A minibinder against cytochrome c oxidase subunit II

The target, from cytochrome c oxidase subunit II of Candidatus Pacearchaeota: MGSSSDTNSNTKVITIDAKKFEFTPNMIKVKKGDNVKIVLNNEDFAHGISIPDFNVKGIDSVEFTADKTGTFQFRCPTICGSGHREMTGNLVVEE

The starting design, a 93-residue minibinder: GRRIDVEIFGFQLLPGGRVRQVGYMPVEIEEDEELEKLIEEHNTFALNNPDKLLEGQKIFRKVYKRLLEHDPDLDDDFDIEPNMFFLIRVRRQ

Predicted structure:
């Protein structure tokens, strides 16, 4: 499970450990309507995260509103992996 | 043929001239003399022309296209931002 901090703010901050070639955790669960910030804790070099279905990507972090339900792949968008795109995870948005 | 390891290192050039690594991909292929010459051409350009990153990326894409001929399942939709460059190491097994 992804870690999050949820104070009295509207933004849910989730930290994911990133190294070649994995995200830990590789499954993150949020609720529809959450403002979400995913922050990578990079263990070896700078990694990125891309969530195409929410049209966001960035090195080190991304921020978006989880405005639809479903299961959506996130991935590292840079040239990173054993060559067969293995650095992925799933964002689960529930009601 | 003999096998070689081709290691791609991705870097990002940041404001102030700082550089950080943003990518790494190891690839094992059969020896390919023409690819190795293209890699040498790419690396020489990238090292000697740090102010011409877009031109360096075009040469890198030629290298990567030939790698895809060796392994068509390699990732071919990764992002290359304008401030990125690559260096490539070849190691014989």

The site consists mostly of target loops, including Lys20–Phe21, Phe45–Ala46 and Pro77–Glu86, with strand residues Lys57–Ile59 and Arg75. The binder meets it with its second strand, the loop following its second helix, and side chains from that helix and its other strands. All structures and outcomes here are computed, and none comes from an assay.

For the Gly23→Met + Leu74→Ser mutant, predicted affinity relative to the starting design stays about level. On the binder's second strand, Met23 rests against target Ile79, which glycine only grazed. In the binder loop, Ser74 gives up leucine's contact with target Gly83 and brushes target Arg85. The pose shifts, trading some hydrogen bonds and packing for others, so gains may offset losses. The starting design remains the working design.

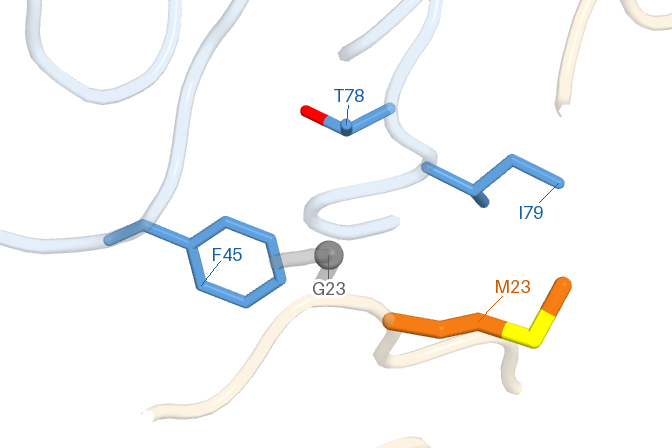
Gly23→Met beside target Phe45, Thr78 and Ile79, with the old side chain in gray, the new one in orange and target residues in blue. Here and below, any dashes link polar atoms that lie close in one sampled model; only those that persist from model to model count as bonds in the text.

Gln21→Leu + Gly23→Gln gives a much worse predicted binder, with no reliable docked structure. Binder Gln21 lay against target Phe45 and made a backbone hydrogen bond to target Ala46, while binder Gly23 only skimmed the surface. Either mutation might disturb this strand's fit, and neither is kept.

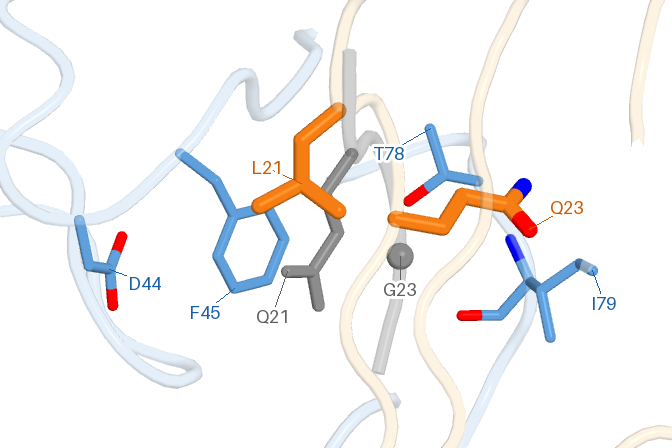
Gln21→Leu + Gly23→Gln near target Asp44, Phe45, Thr78 and Ile79.

As far as predicted binding goes, Tyr24→Phe is neutral. Either ring on the binder strand sits against target Lys20, Phe21 and Phe45, with the same backbone hydrogen bonds to target Ile79 and Gly81. The hydroxyl therefore appears dispensable. The working design retains tyrosine.

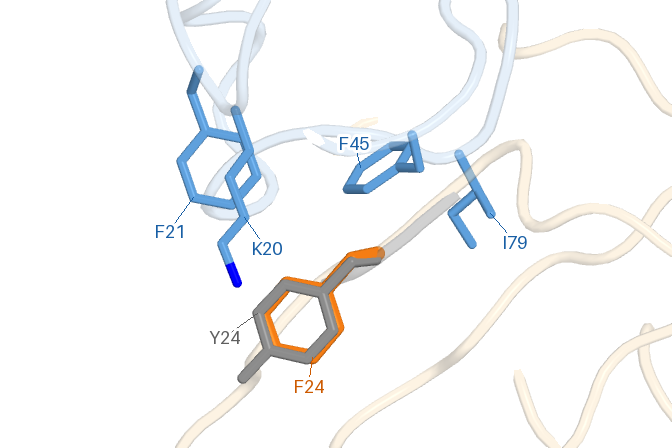
Tyr24→Phe among target Lys20, Phe21, Phe45 and Ile79.

Met84→Gln seems to leave modelled affinity intact. On the binder's third strand, methionine just reaches target Thr78, and glutamine lightly touches target Ile59 as well. Such marginal contact probably explains why added polarity matters little. Methionine stays.

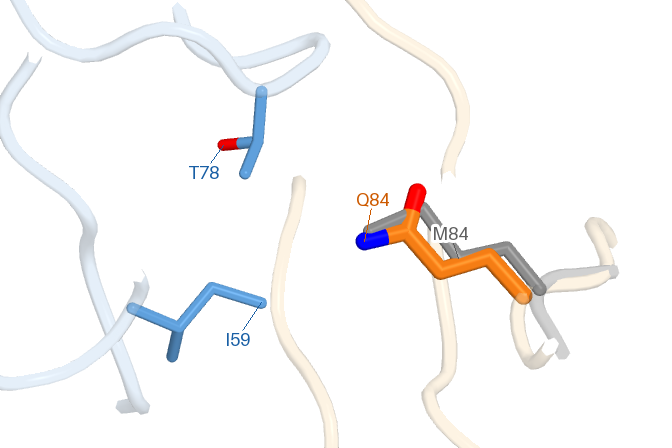
Met84→Gln near target Ile59 and Thr78.

For the Met25→Tyr mutant, predicted affinity falls sharply, and no dependable complex emerges. Methionine on the binder's second strand fits against target Ile79 and Gly83. A broad, rigid ring may be unable to follow this loop surface as a flexible chain does. The mutation is dropped.

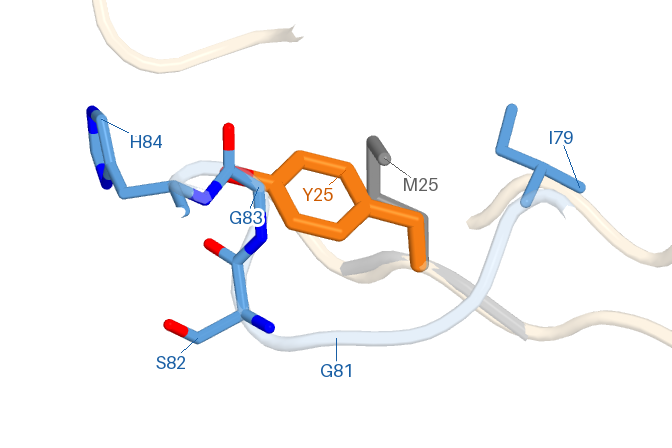
Met25→Tyr, laid onto the earlier design's pose, by target Ile79 and Gly81–His84.

Asp77→Gly + Asp79→Met yields a better predicted binder. These binder loop aspartates formed salt bridges with target Arg85 and Lys57, respectively. Gly77 has no lasting contact, whereas Met79 lies against target Lys57, Ile59 and Pro77 and preserves the backbone hydrogen bond to that proline. Binder Met84 now also meets target Ile59, although binder Asp75 loses its backbone bond to target Gly83. Nonpolar packing may be worth more here than the salt bridges, but the glycine could also help by letting the loop adjust. Both mutations enter the working design.

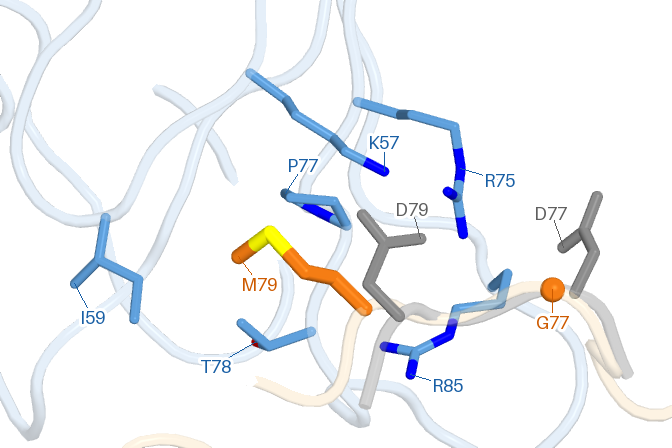
Asp77→Gly + Asp79→Met with target Lys57, Ile59, Arg75, Pro77, Thr78 and Arg85.

Arg20→Gln + Asp75→Glu is strongly detrimental to predicted binding, leaving the binder without a credible placement. In the working design, Arg20 of the second strand rests on target Ala46 and pairs with target Asp60, while loop residue Asp75 pairs with target Arg75. Glutamine removes the charge from the first salt bridge and glutamate lengthens the acid in the second, but their effects cannot be separated. Neither is adopted.

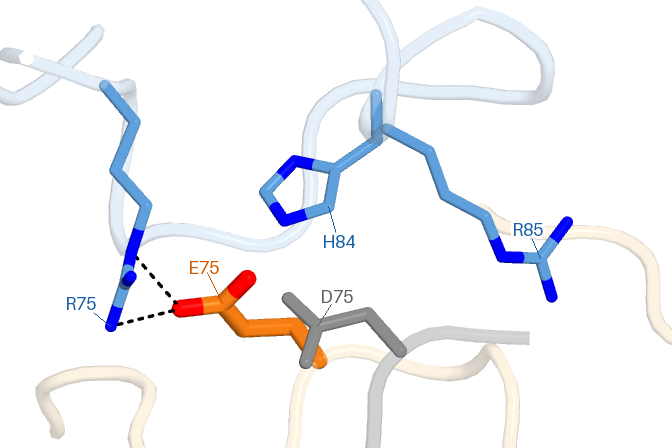
Asp75→Glu near target Arg75, His84 and Arg85.

Val22→Trp + Met25→Val seems to diminish predicted affinity greatly, and the pose becomes uncertain. Binder Val22 made a backbone hydrogen bond to target Thr78, and binder Met25 contacted target Ile79 and Gly81. Tryptophan may crowd the strand away from the target, or valine may fit poorly in methionine's place. Both are discarded.

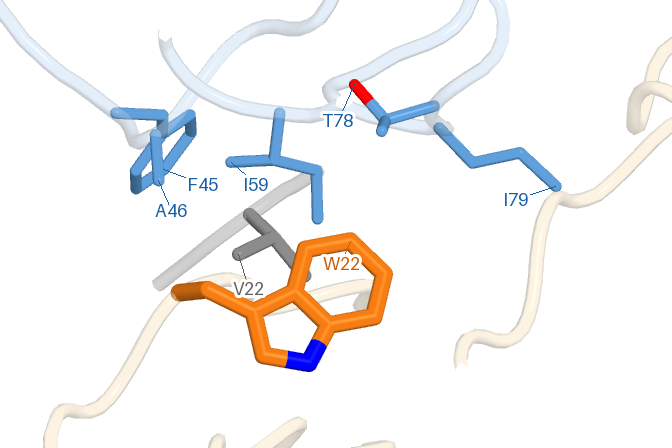
Val22→Trp beside target Phe45, Ala46, Ile59, Thr78 and Ile79.

For the Phe78→Tyr mutant, computed affinity relative to the working design falls. This binder loop residue touches target Ile79 with either ring, so the contacts do not explain the decline. A hydroxyl may be awkward to accommodate in nonpolar surroundings. Phenylalanine is retained.

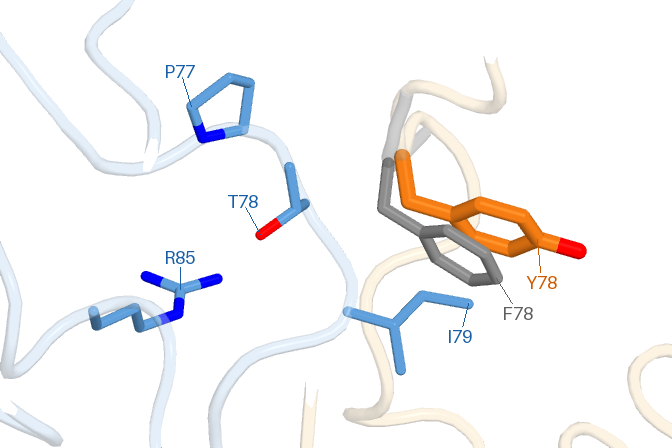
Phe78→Tyr with target Pro77, Thr78, Ile79 and Arg85.

Asp75→Ser makes a worse predicted binder. The binder loop loses its salt bridge to target Arg75, and serine finds no consistent partner. Tyr64, on the binder's second helix, also comes away from target Ile79. The likely cost is that interactions disappear with nothing to replace them, and the mutation is set aside.

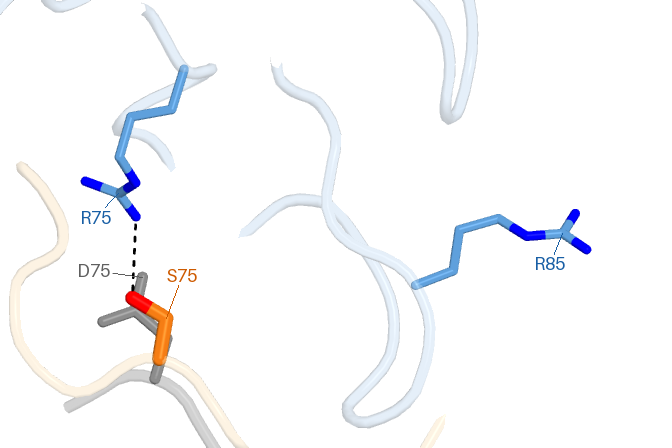
Asp75→Ser near target Arg75 and Arg85.

For modelled binding, Leu74→Val is highly detrimental. Binder Leu74 only grazes target Gly83 in the working design, and valine makes no persistent contact, a difference too small to explain the loss. Since serine was tolerated here, albeit in a double mutant of the starting design, valine's branching next to the backbone may be unfavorable for the loop. Leucine stays.

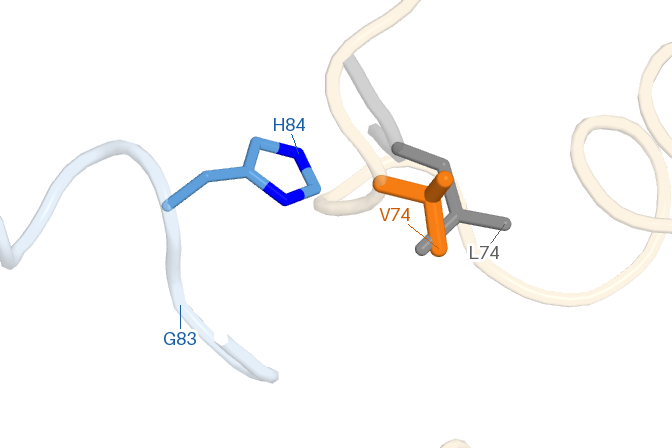
Leu74→Val beside target Gly83 and His84.

Asp75→Ile seems to enhance predicted affinity. In place of the salt bridge to target Arg75, binder Ile75 lies along target Gly81, Gly83, His84, Arg85 and Glu86, and the backbone hydrogen bond to target Gly83 returns. Binder Asp71 and Leu74 now reach target His84, and binder Pro26 meets target Phe21. Unlike serine, isoleucine offers a substantial nonpolar surface, which plausibly seats the two loops together and outweighs the lost charge. It joins the working design.

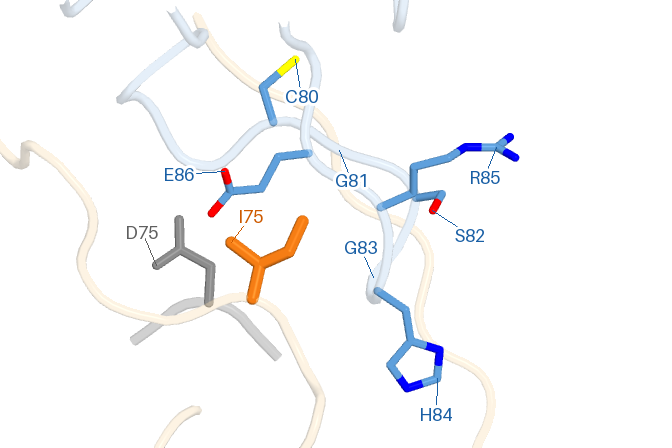
Asp75→Ile along target Cys80–Glu86.

For the Arg20→Lys mutant, expected affinity falls steeply, with no trustworthy bound structure. Lysine keeps the positive charge, so charge alone appears insufficient. The reach and flat guanidinium group of binder Arg20 may be needed to bridge to target Asp60 while resting on target Ala46. Arginine is retained.

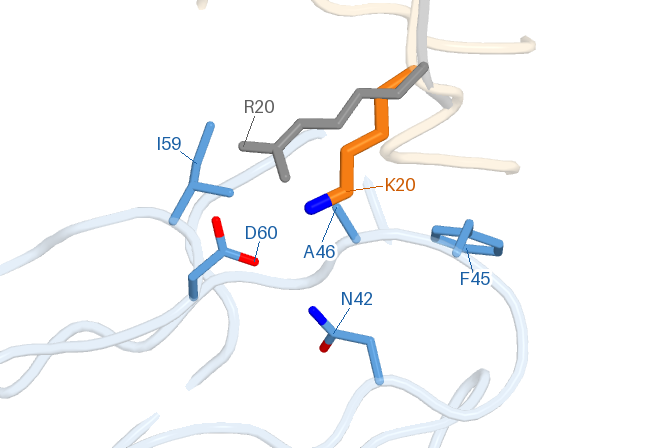
Arg20→Lys, laid onto the earlier design's pose, near target Asn42, Phe45, Ala46, Ile59 and Asp60.

Phe78→Val + Met79→Glu produces a far worse predicted binder that cannot be docked with confidence. Binder Phe78 covered target Thr78 and Ile79, and binder Met79 lay against target Lys57, Ile59 and Pro77. Shrinking one side chain and charging the other probably undermines this largely nonpolar patch, though either could be responsible. Neither is carried forward.

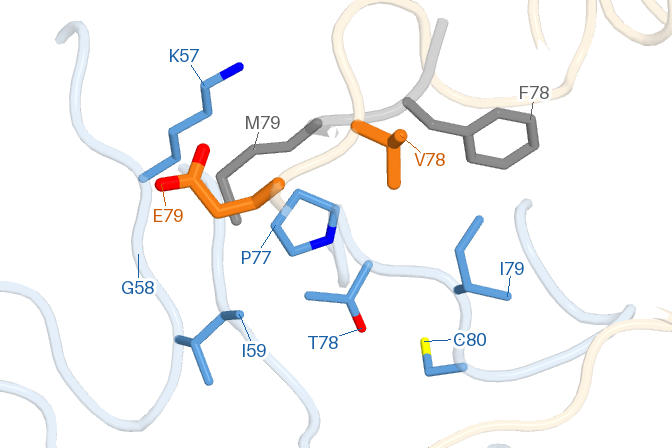
Phe78→Val + Met79→Glu with target Lys57–Ile59 and Pro77–Cys80.

As far as predicted binding goes, Arg20→Ser + Tyr24→Thr is severely detrimental, and no convincing pose remains. The binder loses both the arginine that paired with target Asp60 and the ring that covered target Lys20, Phe21 and Phe45. Because even lysine is poorly tolerated at binder position 20, serine alone might account for this, leaving threonine's effect unresolved. The working design is unchanged.

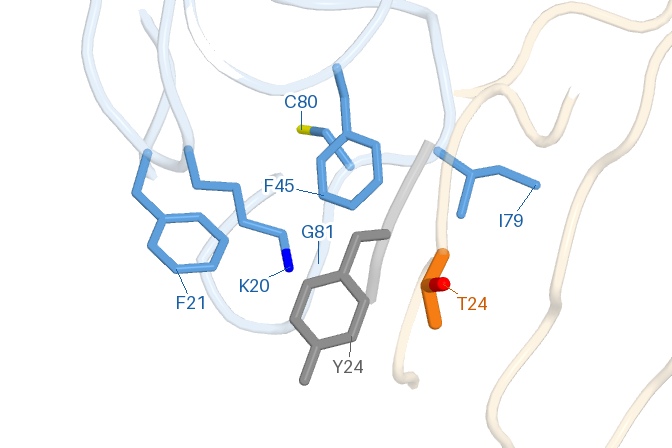
Tyr24→Thr near target Lys20, Phe21, Phe45 and Ile79–Gly81.

Phe78→Leu seems to diminish computed affinity substantially. Binder Leu78 still contacts target Thr78 and Ile79, but the interface rearranges. Among the gains is a salt bridge from binder Asp73 to target Arg85, while binder Val22 loses its hydrogen bond to target Thr78, and binder Tyr24 and Met25 leave target Phe21 and Gly83, respectively. Phenylalanine's particular shape may hold the loop and strand in their proper places, so it stays.

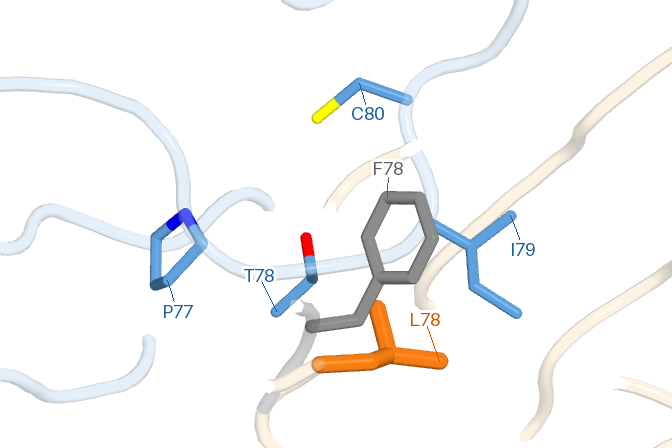
Phe78→Leu against target Pro77–Cys80.

The best design carries Asp75→Ile + Asp77→Gly + Asp79→Met. It is predicted to bind far better than the starting design, with a confidently modelled interface.

Its sequence: GRRIDVEIFGFQLLPGGRVRQVGYMPVEIEEDEELEKLIEEHNTFALNNPDKLLEGQKIFRKVYKRLLEHDPDLIDGFMIEPNMFFLIRVRRQ

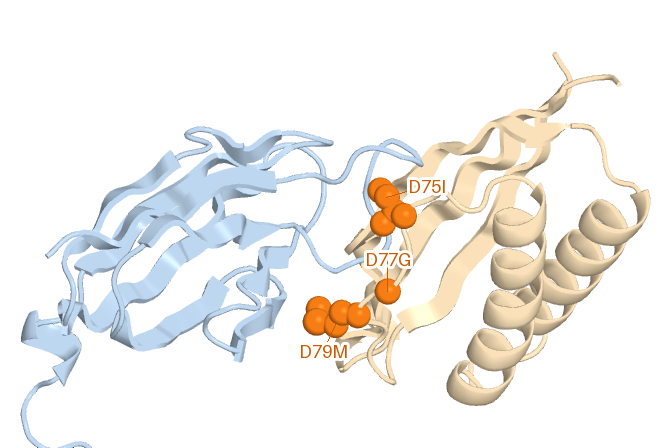
The whole final complex, with the target in pale blue, the binder in pale orange and side chains that differ from the start as orange spheres.

For this target, the predictions favor a binder that surrounds target Ile79 with hydrophobic side chains, here Ile8, Met25, Phe60, Tyr64, Phe78 and Phe86. Its second strand should keep the backbone hydrogen bonds from Gln21, Val22 and Tyr24. The preferred binder residues on that strand are arginine at 20, facing target Asp60, tyrosine or phenylalanine at 24, against target Phe21 and Phe45, and flexible methionine at 25. In the binder loop, the models favor isoleucine at 75, along target Gly81–Glu86, and phenylalanine at 78. They also favor methionine at 79, near target Ile59, although it is tested only together with glycine at 77. Nonpolar packing appears to serve this loop better than its original acids, despite the nearby basic residues of the target. The single substitutions that the predictions advise against in the binder are lysine at 20, tyrosine at 25, valine at 74, serine at 75, and tyrosine or leucine at 78.